# Substitutions in a minibinder against the endonuclease RnmV

The target is RnmV, a TOPRIM-domain 5S rRNA maturation endonuclease from Methanonatronarchaeia.

Target sequence: MNQRDIEKAERIEKLLKRLRNENKIVLVEGKNDRKSLKKLNINNEMVLVSENAEPLSTIAEKISRKHNEAIILTDWDPHGDKLSQQLQQVLERYGVTANDVYRRRLKAMLLKEINDVESLHPFYKNLKQNYSWL

Starting binder: SAREDVINSIEIIETALRTGRDVVEEYAASGGSGAARRAFREKMSRVLDYLPTLLPDLRAAIERFEEEVRRSGQ

Here is the predicted structure of the unmutated complex.
Amino acid sequence: MNQRDIEKAERIEKLLKRLRNENKIVLVEGKNDRKSLKKLNINNEMVLVSENAEPLSTIAEKISRKHNEAIILTDWDPHGDKLSQQLQQVLERYGVTANDVYRRRLKAMLLKEINDVESLHPFYKNLKQNYSWL
Amino acid sequence: SAREDVINSIEIIETALRTGRDVVEEYAASGGSGAARRAFREKMSRVLDYLPTLLPDLRAAIERFEEEVRRSGQ
Repeated sequence: MNQRDIEKAERIEKLLKRLRNENKIVLVEGKNDRKSLKKLNINNEMVLVSENAEPLSTIAEKISRKHNEAIILTDWDPHGDKLSQQLQQVLERYGVTANDVYRRRLKAMLLKEINDVESLHPFYKNLKQNYSWL
Repeated sequence: SAREDVINSIEIIETALRTGRDVVEEYAASGGSGAARRAFREKMSRVLDYLPTLLPDLRAAIERFEEEVRRSGQ
């Protein structure tokens, strides 16, 4: 593993540690995304926005009753990009700060390798295994 | 904070550029097979599609930061 891969692994680990320590609700697309994040020890309250029968505006309104900020962690394929934009709009409408910084950082780091949250745990596990071998 | 948002946006741009460099280096190391060329085109297309979207985010963050500083001076 070269020095750039080690640095990338350390940057991902730092981001995940920060996310784990956030006391904020996290919006993901579905069950497999939540499962991936839980395997990464991210145990925040989560909403499965693509497996929810309610409109996005209703989801955002319910979030606004208890939360002033929500972390958006949809996939970073074209569908996930559009969904992220839609979630930002509805959250803002209800006065909830839409935090997409984690998603944007993961996309910037990983878009050549993976484009979804479901793949994050297996990718990170493999990277950690290779990096800790050295 | 709005200051933190500006810094985050700058760092995201830097990271995306680094990813583009990595795609170039992968292809150079591959020997240029047909499969490697197709992978290069696909991966580079993802980077080229993403990079231009990052400037409006930075501009918006800068505007919020300027406003926040102005208000805190009141």

All structures and binding effects described here are computed predictions, not measurements.

## 1. K43R

The starting binder is the first baseline. K43R replaces a lysine in its second helix that rests against target Lys112. If the binder is given K43R, it is predicted to bind about as well as before. The arginine hydrogen-bonds to the Lys112 backbone and pairs with target Glu113, but nearby Lys112's like charge may offset these gains. The baseline stays.

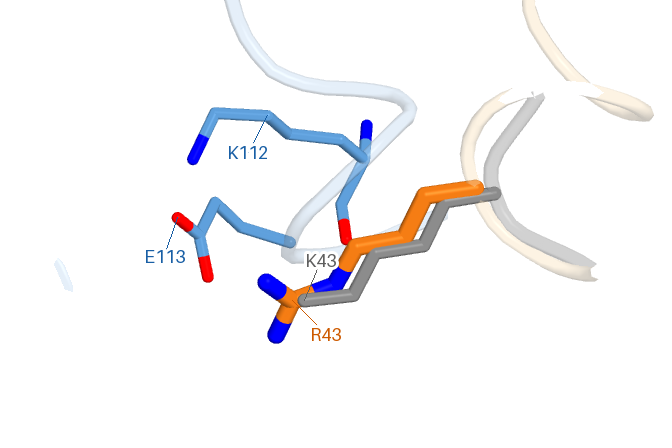
K43R beside target Lys112 and Glu113, with the old side chain gray, the new one orange and target residues blue. Each close-up shows one of several predicted models, with close polar atoms joined by dashes; the description keeps to bonds found in a majority of the models.

## 2. E11Q, T15G and E25Y

In the first helix, Glu11 and Glu25 form salt bridges with target Arg105 and Arg4, while Thr15 hydrogen-bonds to target Arg11 and contacts Ala108 and Met109. Should the binder carry E11Q, T15G and E25Y, its predicted affinity will hold steady. Gln11 hydrogen-bonds to Arg105, Tyr25 lies against Arg4 and Gly15 only grazes Ala108. New contacts from binder Ala16 and Thr19 may compensate for the losses. The baseline stays.

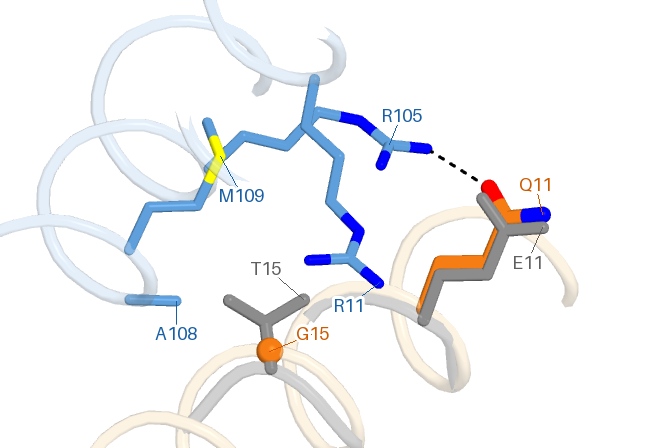
T15G and E11Q with target Arg11, Arg105, Ala108 and Met109.

## 3. Y50L

Tyr50, in the second helix, hydrogen-bonds to the backbone of target Arg104 and lies against Lys107, Ala108 and Leu111. The modelled Y50L variant should bind less tightly than the baseline. Leucine keeps the three packing partners but has no hydroxyl, so the lost hydrogen bond is a likely cause. Tyr50 is retained.

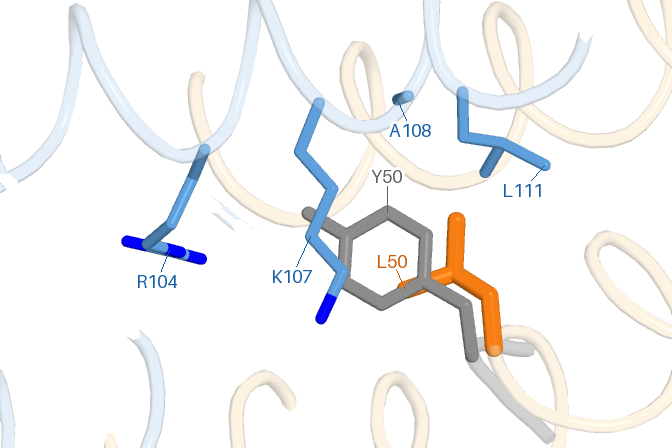
Y50L with target Arg104, Lys107, Ala108 and Leu111.

## 4. E26K

Glu26, in the first helix, forms a salt bridge with target Lys112 and sits near Glu113. If the binder is given E26K, it is expected to bind far worse. No reliable bound arrangement emerges, plausibly because attraction to Lys112 becomes repulsion. Glu26 is retained.

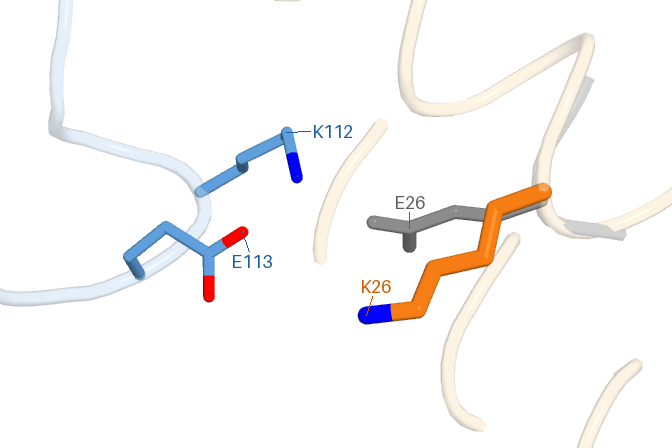
E26K laid onto the baseline pose, with target Lys112 and Glu113.

## 5. E4R

Glu4, early in the first helix, has no stable contact with the target. Should the binder carry E4R, its computed affinity will stay about level. Arginine makes no lasting contact either, which probably explains why this charge reversal is tolerated. The baseline stays.

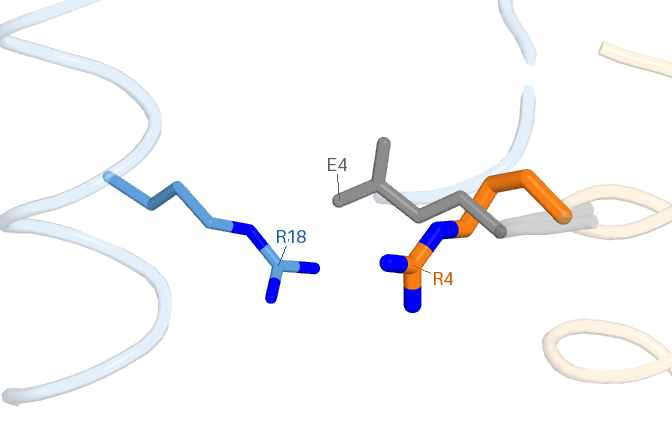
E4R with target Arg18.

## 6. A16W

Ala16, in the first helix, only grazes target Ala108. The A16W variant is predicted to bind far less tightly than the baseline. It yields no dependable model of the complex, suggesting that there is no room here for a bulky indole ring. Ala16 is retained.

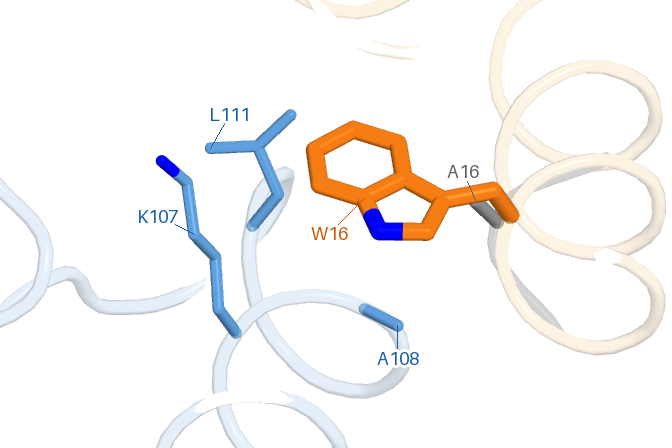
A16W with target Lys107, Ala108 and Leu111.

## 7. E25A

E25A removes the first-helix glutamate that pairs with target Arg4. If the binder is given this substitution, it is expected to bind no differently. Alanine makes no lasting contact, so the salt bridge appears dispensable, consistent with variant 2. The baseline stays.

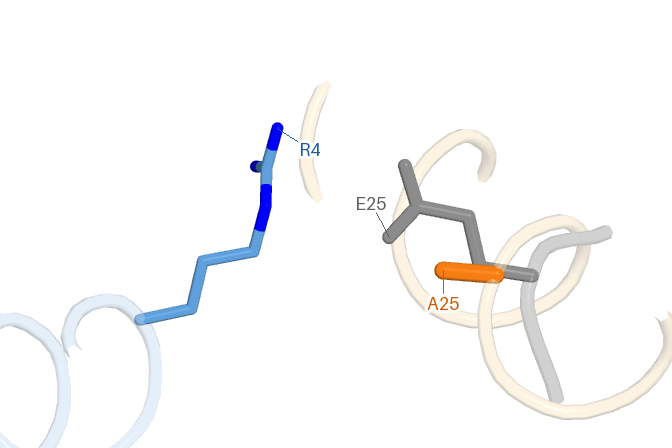
E25A with target Arg4.

## 8. I12V, T19S and Y50F

Binder Ile12 lies against target Arg104 and Arg105. Thr19 hydrogen-bonds to the backbone of target Ala108 and touches Lys112, and Tyr50 hydrogen-bonds to the Arg104 backbone. Should the binder carry I12V, T19S and Y50F, its predicted affinity will fall sharply. Val12 keeps both partners, Ser19 keeps its hydrogen bond but loses Lys112, and Phe50 packs without a hydrogen bond. Each substitution trims a side chain, and the losses may add up, but their shares cannot be separated. None is kept.

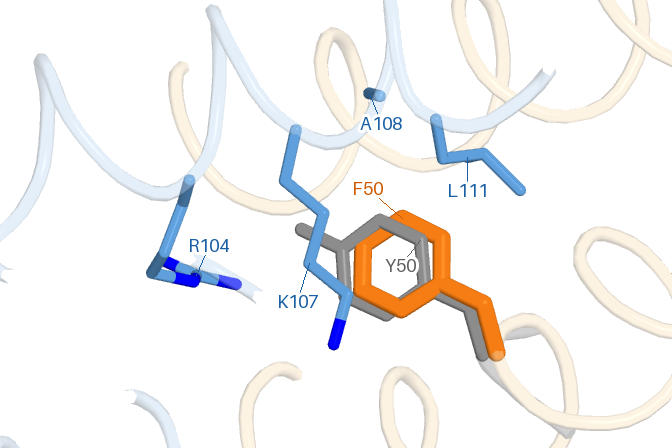
Y50F with target Arg104, Lys107, Ala108 and Leu111.

## 9. T19L

T19L alters only the first-helix threonine that contacts the target's Ala108 backbone and Lys112. The modelled variant should bind less tightly than the baseline. Leucine reaches target Leu111 and Lys112 but cannot form the hydrogen bond, and binder Asp22 and Glu25 lose contacts too. The site seems to suit a compact side chain with a hydroxyl, and Thr19 is retained.

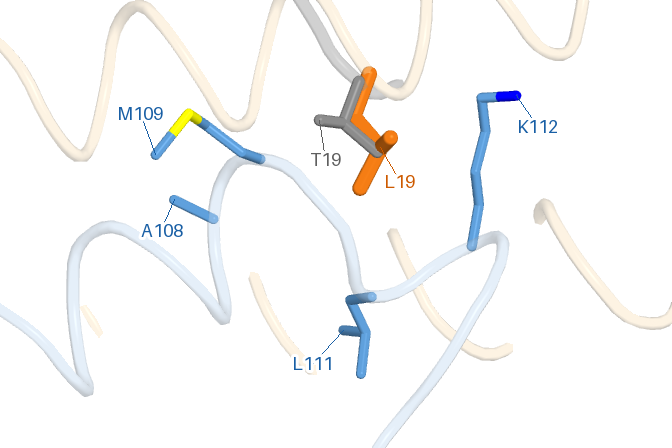
T19L with target Ala108, Met109, Leu111 and Lys112.

## 10. I7L

Ile7, in the first helix, makes no stable contact with the target. If the binder is given I7L, it is predicted to bind better. Leucine also stays clear of the target, while binder Glu11 gains packing against target Arg105 and binder Arg18 loses its salt bridge to target Glu7. These contacts do not clearly explain the gain, though leucine's greater helix preference could contribute. This variant becomes the baseline.

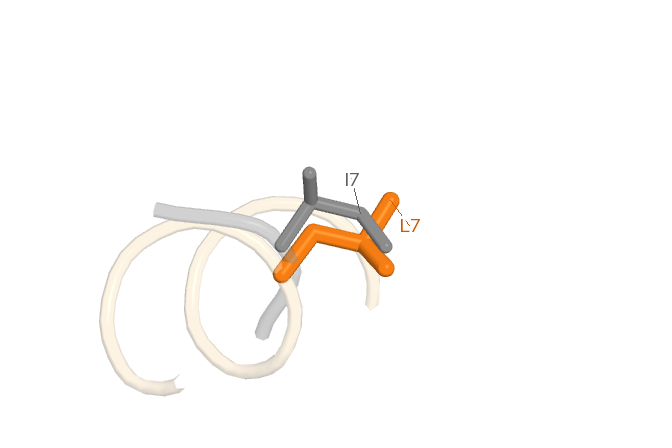
I7L, with no target residue close enough to be drawn.

## 11. S9N

Ser9, in the first helix, lightly brushes target Arg104. Should the binder carry S9N, its computed affinity will fall. Asparagine gains a hydrogen bond to Arg104, but binder Asn8 loses contact with target Val101 and Glu25 loses its salt bridge. The larger side chain may shift the helix enough to outweigh the new bond. Ser9 is retained.

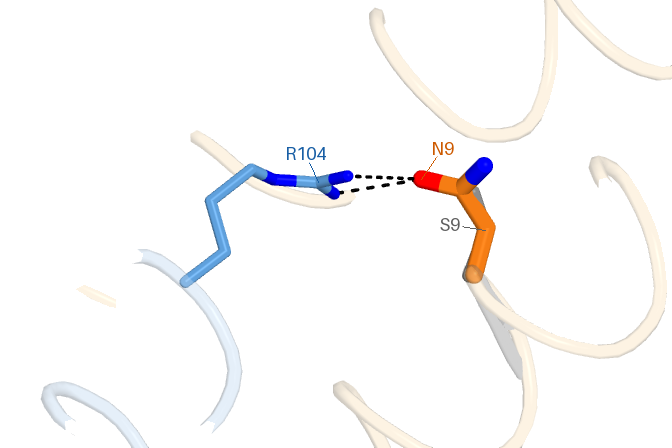
S9N with target Arg104.

## 12. R46M

Arg46, in the second helix, rests on target Leu111 and hydrogen-bonds to its backbone. The R46M variant is expected to bind about as well as the baseline. Methionine preserves the packing without the hydrogen bond, suggesting that neither this bond nor the charge is essential. The baseline stays.

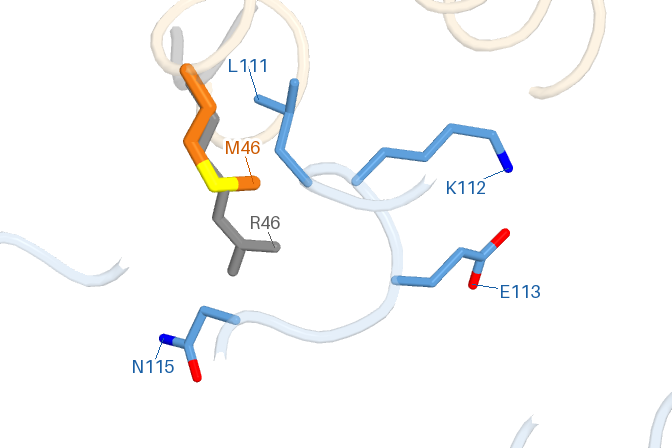
R46M with target Leu111, Lys112, Glu113 and Asn115.

## 13. T19K

T19K puts lysine in place of the threonine that contacts target Ala108 and Lys112. If the binder is given T19K, it is predicted to bind far worse. No credible pose is found. Like leucine, lysine is larger and lacks the hydroxyl, and its positive charge near Lys112 probably adds a further penalty. Thr19 is retained.

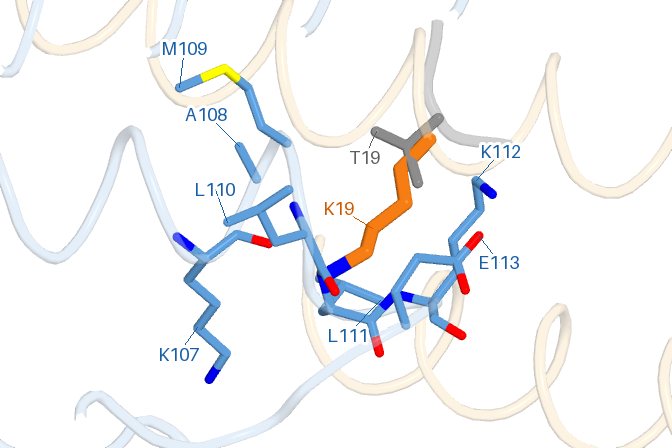
T19K laid onto the baseline pose, with target residues Lys107 through Glu113.

## 14. Y50D

Y50D replaces the tyrosine that spans the target's Arg104 backbone, Lys107, Ala108 and Leu111. Should the binder carry it, its modelled affinity will drop. Aspartate forms a salt bridge with Lys107 and still touches Leu111, but loses Ala108 and the hydrogen bond. Charge pairing apparently cannot replace tyrosine's reach and hydroxyl. Tyr50 is retained.

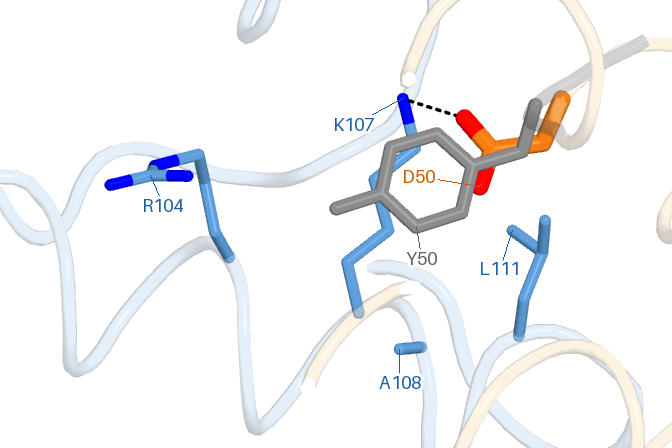
Y50D with target Arg104, Lys107, Ala108 and Leu111.

## 15. I12R

Ile12, in the first helix, nestles against target Arg104 and Arg105. The I12R variant is expected to bind far less tightly than the baseline. Its placement on the target is unresolved, probably because a long, positive side chain is crowded and repelled by the two arginines. Ile12 is retained.

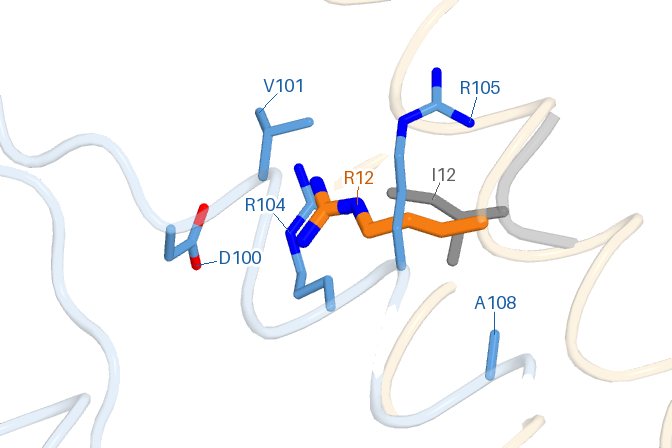
I12R laid onto the baseline pose, with target Asp100, Val101, Arg104, Arg105 and Ala108.

## 16. E11R, D22M and E25K

In the first helix, Glu11 pairs with target Arg105, Asp22 and Glu25 both pair with target Arg4, and Asp22 also touches Lys112. If the binder is given E11R, D22M and E25K, it is predicted to bind far worse. The pose changes: binder Arg11 pairs with target Asp100 beside the like-charged Arg104, Met22 meets target Arg93, and Lys25 has no stable partner. Trading three acids for two bases and a methionine probably mismatches this positive surface, though no single substitution can be blamed. None is kept.

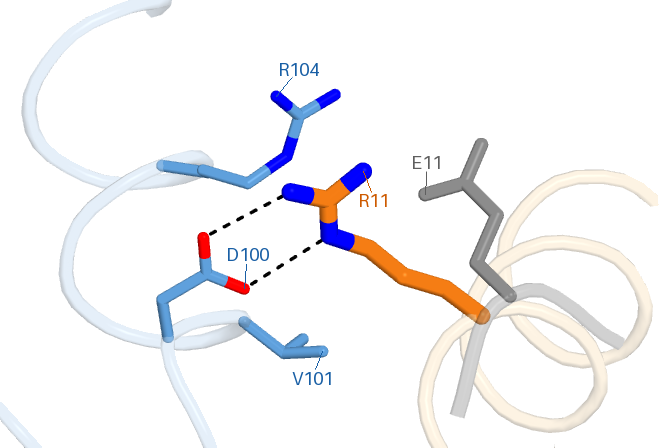
E11R with target Asp100, Val101 and Arg104, the old binder laid onto the new pose.

## 17. R18E, R46Y and P52A

Arg18, in the first helix, sits near the like-charged target Arg11. In the second helix, Arg46 contacts target Leu111, and Pro52 has no stable target contact. Should the binder carry R18E, R46Y and P52A, its predicted affinity will rise. Glu18 forms a salt bridge with Arg11, Tyr46 only skims Leu111, and Ala52 stays clear of the target. Turning repulsion into attraction may help, as may removing a proline from a helix, but no variant isolates either effect. All three are carried forward.

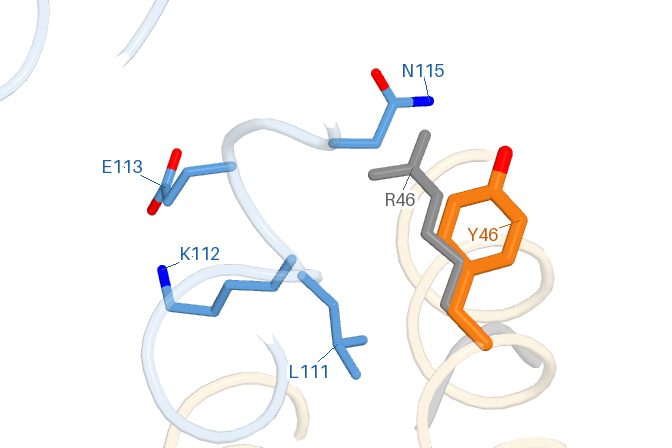
R46Y with target Leu111, Lys112, Glu113 and Asn115.

## The resulting design and what the target favors

The best design combines I7L, R18E, R46Y and P52A. It has a confidently modelled interface and is predicted to bind better than the starting binder.

Final binder: SAREDVLNSIEIIETALETGRDVVEEYAASGGSGAARRAFREKMSYVLDYLATLLPDLRAAIERFEEEVRRSGQ

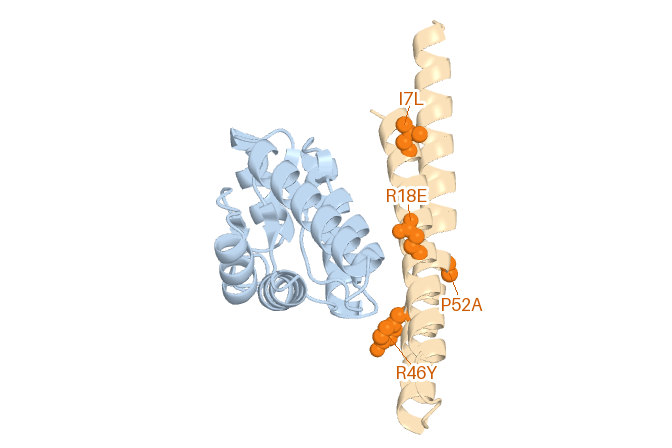
The final complex, with the target pale blue, the binder pale orange and side chains that differ from the start as orange spheres.

The predictions favor an acidic binder face against this largely positive site. Binder Glu26 pairs with target Lys112 and does not tolerate lysine. Binder Glu11, Glu18, Asp22 and Asp57 pair with target Arg105, Arg11, Arg4 and Arg104, respectively, although none is tested alone.

At the center, the predictions favor a nonpolar residue such as Ile12 against target Arg104 and Arg105, and small side chains at binder positions 9 and 16. They also favor the hydroxyl-bearing Thr19 and Tyr50, which combine packing with hydrogen bonds to the target backbone at Ala108 and Arg104. Binder positions 4, 25, 43 and 46 are more permissive, and leucine is preferred to isoleucine at position 7, outside the interface.

The changes to avoid are positive charge at binder positions 12, 19 and 26, bulk at 16, and loss of the hydroxyl at 19 or 50.